Design review of a nanobody against a HigA family antitoxin

This site on a HigA family addiction module antitoxin mixes exposed hydrophobic side chains with acidic and basic ones, across helices and loops. A binder has to cover the greasy surface without stranding the charges beside it. Nothing here is measured experimentally; structures and binding effects alike are computed predictions.

Target sequence: MFTLANPMHPGAFLKEAYMDPMDIKVTQLADKMGVSRSSVSRLVTGKSDLSYEMALRLAKVFKRSASGWMNLQTAYGLYQAKQKLELESI

Starting nanobody: QVQLVETGGGLVQAGGSLRLSCAASGNISSYYFVGWFRQAPGKQRELVAAIIGQYFANYADSVKGRFTISRDNTKGSVYLQMNSLKPEDTAVYYCAARMRIQGLPRKIYWGRGTQVTVSS

Computed backbone of the complex, before any changes:
């Protein structure tokens, strides 16, 4: 049986596909983005959603558009919401 | 030891196609992350395409609609189909993989790279 894949959190994707391969640490990324270290840490550990502002800041640092970043958040957020709705009685 | 070997690079005219292959040692199904990166002279290495987990494929904006990443767990291979190639796609292309092993440090393994040159 083929099941729907669980989308990766946008912060995990940021860490796996951009930060780690380019050897960019949380502190360095926070400096490049002009945000607190705490903001970046919460994003990459999946403790916060990707906001529109953060997506725009990421697009200034990496070759990926803000809409490209928000597409990851949309896929993740819709999957999480769908799982929650499926647990509720109709 | 993980070993990654890229093949399929070469010289191609703009608008042409190439298919890159990456042979990975061991059981490819244990790789949490498999991907293709590229680096042009004087530039930073950049993501081209990645599969995370079994099915989550993601692409750099500059290659969407032209490139397709795939994996074949029975052959232990990762592929990058590159269509509608442009001179700006000229770079050394690297295969990368990472295993996620509970309780162990994760390490990205890199291939040696294969040159892709797109002439105008």

Numbering runs sequentially along each chain and follows no antibody scheme. Substitutions are always in the binder. Each candidate is built on and compared with the reference, the best design so far, which is initially the starting nanobody.

The first candidate is Arg98Leu in CDR3, where the arginine forms salt bridges with target Glu16 and Asp20 and packs against the latter. The substitution leaves the binder's predicted hold on the target far looser than the reference's. No reliable pose emerges. Leucine cannot pair with a carboxylate, so the likely cost is leaving these acids without their partner.

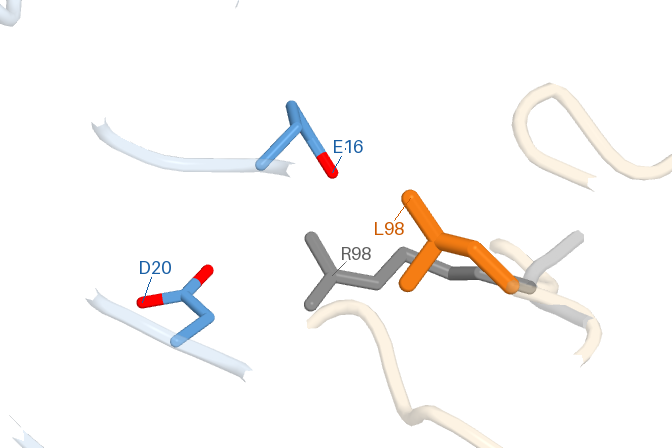
Arg98Leu, overlaid on the reference pose near target Glu16 and Asp20, with the old side chain gray, the new one orange and target residues blue. Dashes in these pictures mark polar contacts in a single prediction; the description keeps to bonds found in a majority of the models.

Asn58Leu replaces a CDR2 residue that rests on target Phe13 and hydrogen bonds to target Arg64. Predicted affinity decreases sharply, and the binder's placement becomes uncertain. Leucine is similar in size and could suit a phenyl ring, which suggests that the missing polar group is what matters.

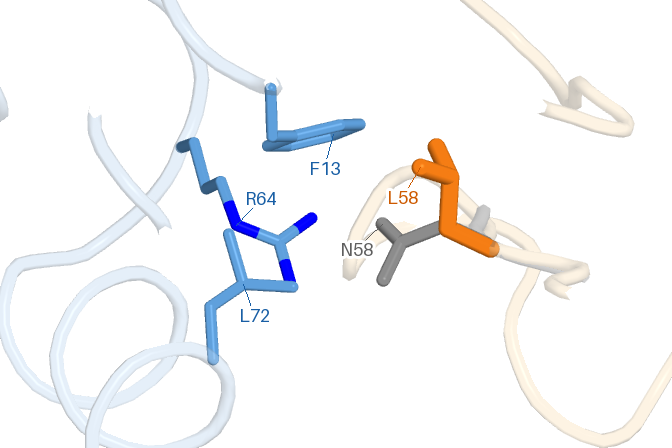
Asn58Leu with target Phe13, Arg64 and Leu72.

Phe33Arg and Ile108Phe come together. Phe33 in CDR1 lies against target Glu16 and Ala17, and Ile108 in CDR3 against target Asp20 and Pro21. With both substitutions, the reference is expected to remain the better binder. The candidate has no dependable pose. Lost aromatic packing at 33 or added bulk at 108 could be responsible, despite the new positive charge near the acids.

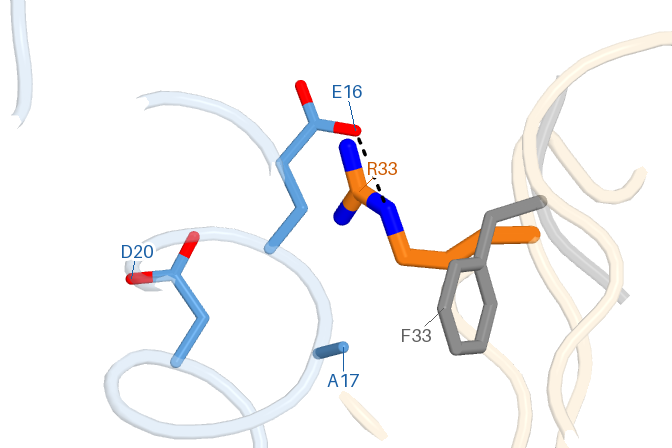
Phe33Arg with target Glu16, Ala17 and Asp20.

Tyr32Asn exchanges a CDR1 ring that packs against target Met8. As a result, predicted affinity is neither appreciably gained nor lost. The pose shifts, and Asn32 meets target Ala5 and hydrogen bonds to the backbone of target Asn6. In the framework, Phe37 reaches target Phe13, and Gln44 bonds to the target backbone at Val61 and Lys63. These contacts may offset the lost ring, but the reference is unchanged.

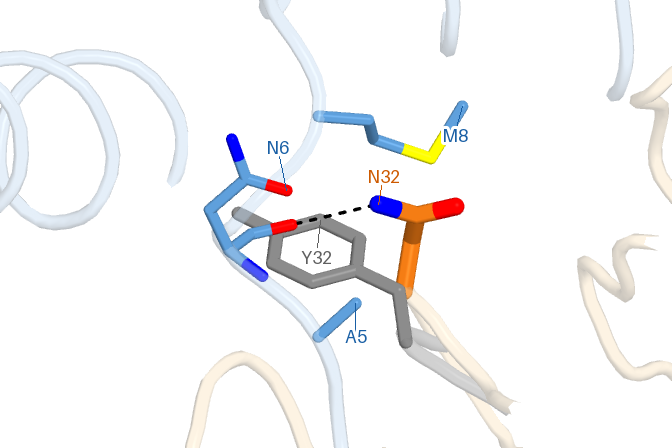
Tyr32Asn with target Ala5, Asn6 and Met8, the old binder overlaid on the new pose.

Arg100His alters another CDR3 arginine that forms a salt bridge with target Glu16. This binder is predicted to grip the target worse, and its pose is unresolved. Histidine is shorter and mostly uncharged at neutral pH, so it probably cannot sustain the pairing.

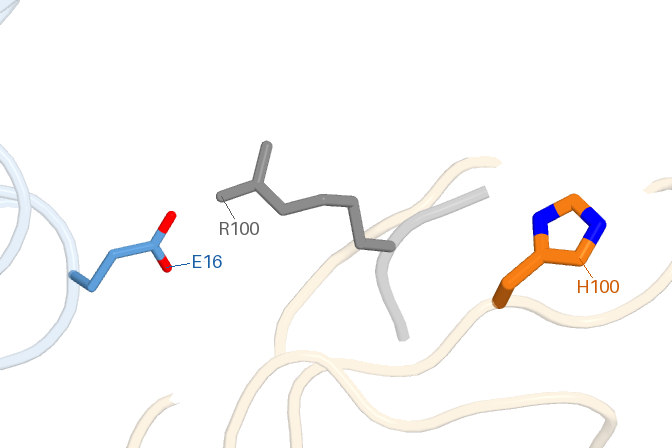
Arg100His, overlaid on the reference pose near target Glu16.

Arg98Ile returns to the arginine that bridges target Glu16 and Asp20. Modelled binding is severely impaired, again with no trustworthy pose. The agreement with leucine points to the loss of the long, charged side chain more than to any particular branching.

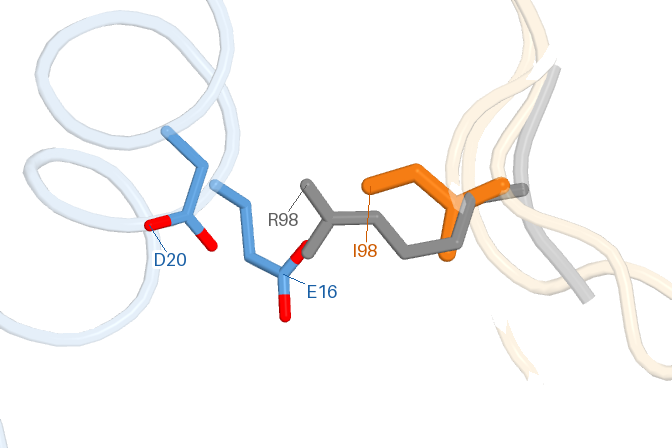
Arg98Ile, overlaid on the reference pose near target Glu16 and Asp20.

Gly53Arg in CDR2 and Leu104Gly in CDR3 change residues with no consistent target contact. They leave the predicted hold far tighter, and this candidate becomes the reference. Arg53 packs on target Met8 and forms a salt bridge with target Glu16, while Arg98 gives up its own bridge to that acid. In a shifted pose, Phe33 gains target Pro21, Phe37 gains target Met22, and Gln44 bonds to the backbone of target Val61. Arginine plausibly suits this spot by offering both a hydrocarbon stem and a charged tip. Gly104 stays off the interface, though an effect on loop shape cannot be excluded.

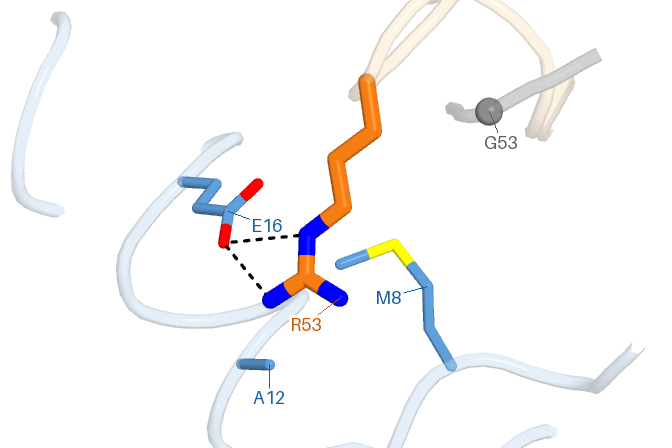
Gly53Arg with target Met8, Ala12 and Glu16.

Arg53Lys keeps the charge of the residue that now touches target Met8 and pairs with target Glu16. Computed affinity decreases relative to the reference. Lysine retains the packing but not the salt bridge, which Arg98 resumes. The recently gained contacts of Phe33, Phe37 and Gln44 disappear, although binder Tyr59 and Asp61 gain hydrogen bonds to target Arg64 and Ser65. Charge alone seems insufficient, and arginine's reach and broad guanidinium group probably matter.

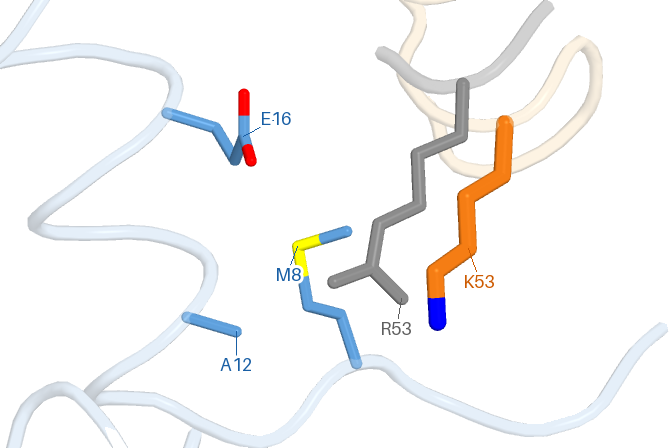
Arg53Lys with target Met8, Ala12 and Glu16.

Phe33Gln and Phe56Pro replace two rings, the first lying on target Glu16, Ala17 and Pro21, the second in CDR2 on target Met8 and Phe13. If they go ahead, the reference is predicted to be the better binder. Gln33 packs on target Glu16 and bonds to its backbone, but Pro56 makes no lasting contact and Arg53 leaves target Met8. New packing by binder Ile52 and Tyr55 apparently does not replace the hydrophobic cover of the rings.

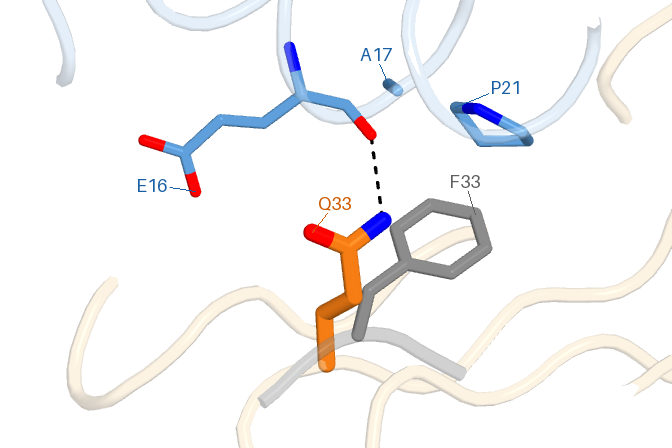
Phe33Gln with target Glu16, Ala17 and Pro21.

The next candidate combines Phe33Gly, Tyr55His, Phe56His and Arg98Pro. Besides the same two rings, it changes Tyr55, which grazes target Thr3 and Asn6, and Arg98, which pairs with target Asp20 but sits near the like charge of target Lys15. Much predicted affinity is lost as a result, and no convincing pose is found. Reduced packing, a missing salt bridge and a proline constraining CDR3 could all contribute.

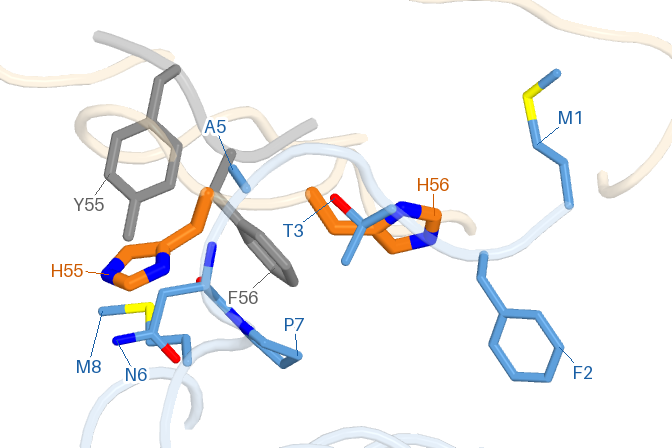
Phe56His and Tyr55His beside the target's N-terminal stretch, including Thr3, Asn6, Pro7 and Met8.

Gln54Val changes a CDR2 residue without a stable target contact, and Ile108Leu changes one that packs on target Asp20 and Pro21. This binder is modelled to grip far worse. Val54 still makes no steady contact, Leu108 keeps only Pro21, and framework Gln44 and Trp110 lose their hydrogen bonds to the backbone of target Val61 and Pro21. Such conservative chemistry at 108 and these lost contacts explain the size of the drop only in part; valine may also strain CDR2.

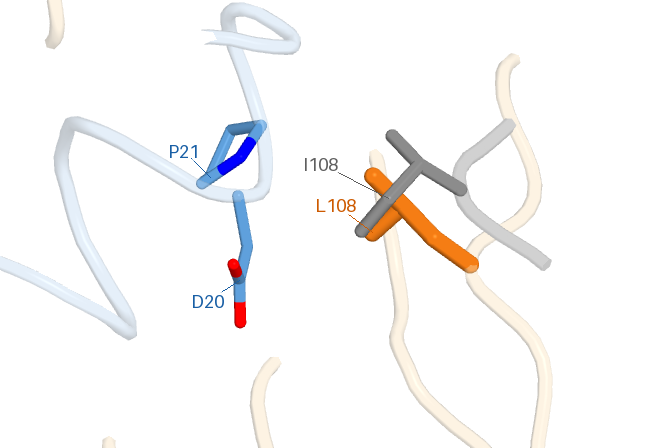
Ile108Leu with target Asp20 and Pro21.

Ile52Val trims a CDR2 side chain that sits against target Met8, Phe13 and Glu16. Predicted binding is improved, and the substitution is carried into the reference. Valine keeps the same partners, while Phe33 loses its packing on target Glu16. The contacts do not explain the gain, though a smaller residue may simply fit more easily.

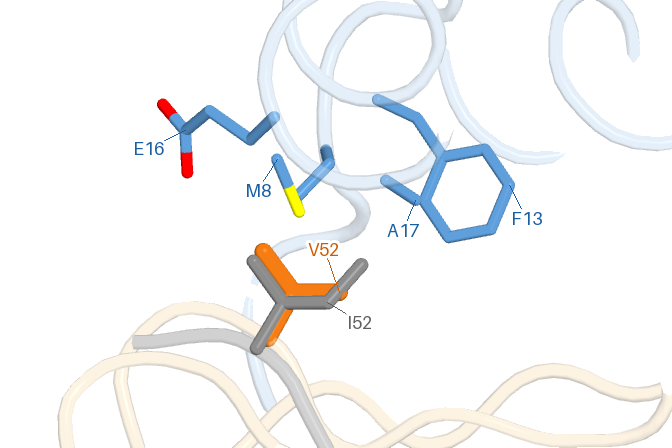
Ile52Val with target Met8, Phe13, Glu16 and Ala17.

Asn58Arg and Arg98Tyr replace the asparagine that contacts target Phe13 and Arg64 and an arginine that now only brushes target Asp20. They leave the expected hold far looser, with no well-defined pose. Arg58 would bring a positive charge beside target Arg64, and Tyr98 removes one near the acids. Either could be costly.

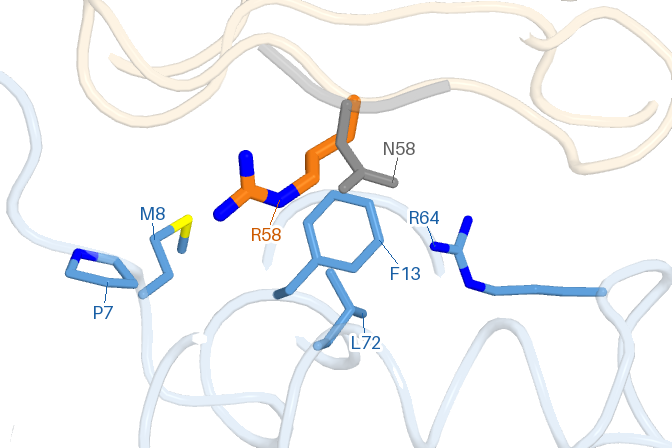
Asn58Arg with target Pro7, Met8, Phe13, Arg64 and Leu72.

Phe33Trp, Arg53Lys, Tyr59Phe and Arg98Lys all stay within their chemical class. In the reference, Phe33 covers target Ala17 and Pro21, Arg53 engages target Met8 and Glu16, and Tyr59 and Arg98 lightly touch target Arg64 and Asp20, respectively. Predicted affinity decreases steeply, and the complex cannot be modelled with confidence. Lys53 is already unfavorable alone, and the larger ring at 33 may add crowding, but the effects are not separable.

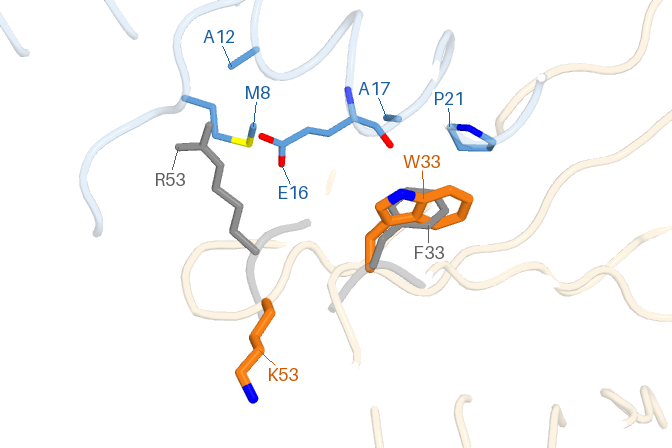
Arg53Lys and Phe33Trp, overlaid on the reference pose near target Met8, Glu16, Ala17 and Pro21.

Another candidate carries Tyr32Ile, Phe33Met, Arg53Gly and Ile108Ser. Tyr32 skims target Glu16, Phe33 covers target Ala17 and Pro21, Arg53 holds target Met8 and Glu16, and Ile108 rests on target Pro21. If these go ahead, the reference is predicted to bind far better. Ile32 remains marginal, Met33 keeps only Pro21, and Gly53 has no steady contact. Ser108 bonds to the backbone of target Asp20 and Arg98 gains target Pro21, but Tyr55 loses a backbone bond to target Asn6. Removing Arg53 is a likely major cost.

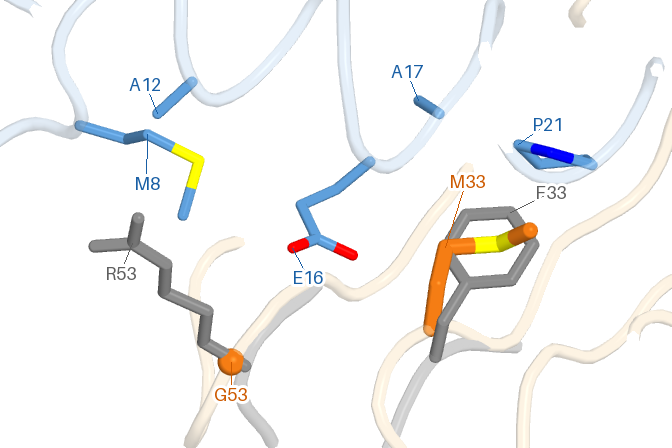
Phe33Met and Arg53Gly with target Met8, Ala12, Glu16, Ala17 and Pro21.

Arg53Tyr, Tyr55Ile, Asn58Thr and Arg98Leu are tried together. The old residues contact, in turn, target Met8 and Glu16, Ala5 and Asn6, Phe13 and Arg64, and, faintly, Asp20. Predicted affinity is lost by a wide margin. The binder adopts a different pose, with Tyr53 on target Pro7 and bonded to the backbone of target Met8, and Leu98 on target Met8 and Glu16. Ile55 disengages and Thr58 makes only glancing contacts. The new packing seems a poor trade for the salt bridge to Glu16 and the hydrogen bond to Arg64.

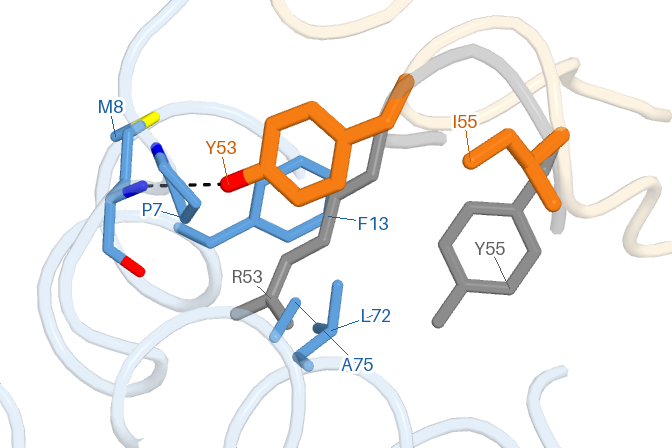
Arg53Tyr and Tyr55Ile with target Pro7, Met8, Phe13 and Leu72, the old binder overlaid on the new pose.

Tyr32Ser, Phe33Met, Tyr55Ile and Ile108Thr change the light contact with target Glu16, the cover over target Ala17 and Pro21, the contacts with target Ala5 and Asn6, and the packing on target Pro21, respectively. This binder is expected to grip far worse. Ser32 and Ile55 make no regular contact, Met33 and Thr108 touch only target Pro21, and framework Glu46 loses its salt bridge to target Lys63. Arg53 is still present, so it seems unable to make up for the loss of several aromatic side chains.

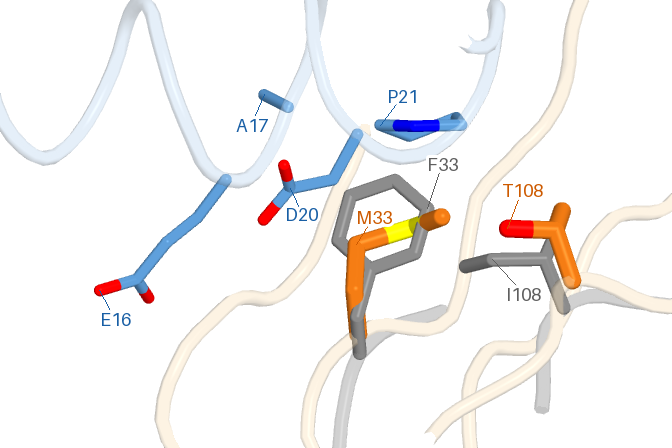
Phe33Met and Ile108Thr with target Glu16, Ala17, Asp20 and Pro21.

Gln54Gly and Ala57Ile in CDR2 come with Ile101Val and Ile108Ser in CDR3. Of the old residues, only Ile108 has a steady contact, with target Pro21. Computed binding is improved, and all four substitutions enter the reference. Ser108 keeps Pro21 and adds a hydrogen bond to the backbone of target Asp20, while the other three stay off the interface. Gln44 gains packing on target Lys63, though Phe37 leaves target Pro21 and the Glu46 salt bridge is lost. The serine's bond is a plausible benefit, but it also appears in a much poorer candidate, and loop shape may contribute.

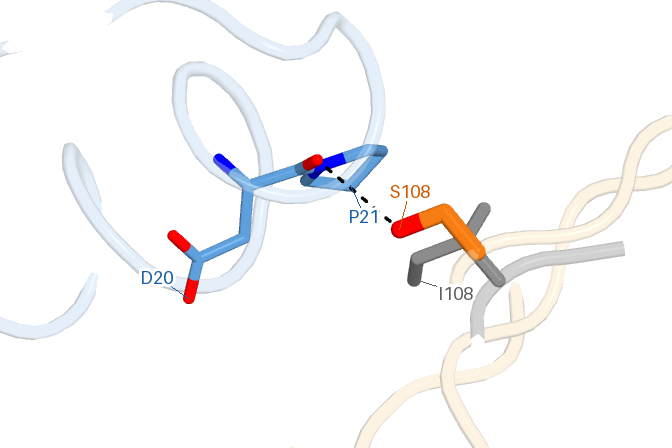
Ile108Ser with target Asp20 and Pro21.

This candidate is the best overall. It carries Ile52Val, Gly53Arg, Gln54Gly, Ala57Ile, Ile101Val, Leu104Gly and Ile108Ser, has a confidently modelled interface, and is predicted to bind far better than the starting nanobody.

Final nanobody: QVQLVETGGGLVQAGGSLRLSCAASGNISSYYFVGWFRQAPGKQRELVAAIVRGYFINYADSVKGRFTISRDNTKGSVYLQMNSLKPEDTAVYYCAARMRVQGGPRKSYWGRGTQVTVSS

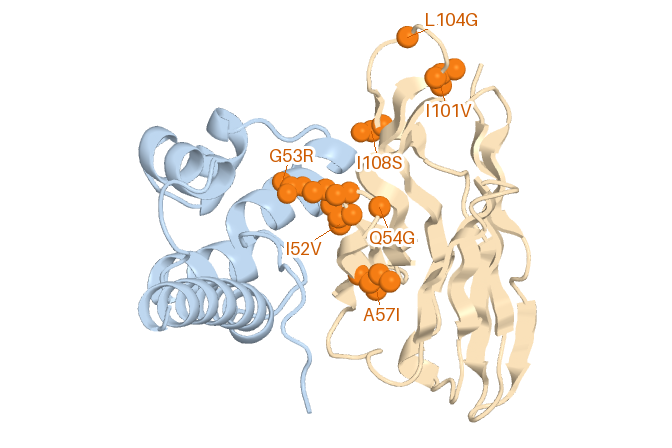
The whole final complex, with the target pale blue, the binder pale orange and the side chains that differ from the start shown as orange spheres.

The predictions favor a binder that covers the target's hydrophobic surface while giving nearby polar groups specific partners. In CDR2, that means a compact valine at 52 against target Met8 and Phe13, arginine at 53 spanning target Met8 and Glu16, and phenylalanine at 56 over target Pro7, Met8, Phe13 and Leu72. Position 58 favors asparagine, which can lie on target Phe13 and hydrogen bond to target Arg64.

Around target Ala17, Asp20 and Pro21, the models favor phenylalanine at 33 and arginine at 98, and accommodate a small hydroxyl side chain at 108. Every candidate that replaces Arg98 is predicted to bind far worse, even when its contact looks slight. The framework completes the interface, with Phe37 on target Met22, Leu47 on target Phe13 and Tyr18, Gln44 and Glu46 by target Lys63, and Trp110 on target Pro21.

The predictions argue against lysine at 53, leucine at 58, histidine at 100 and aliphatic residues at 98. They also disfavor removing several interface rings at once, although the evidence for binder Phe33 and Phe56 comes only from combined substitutions.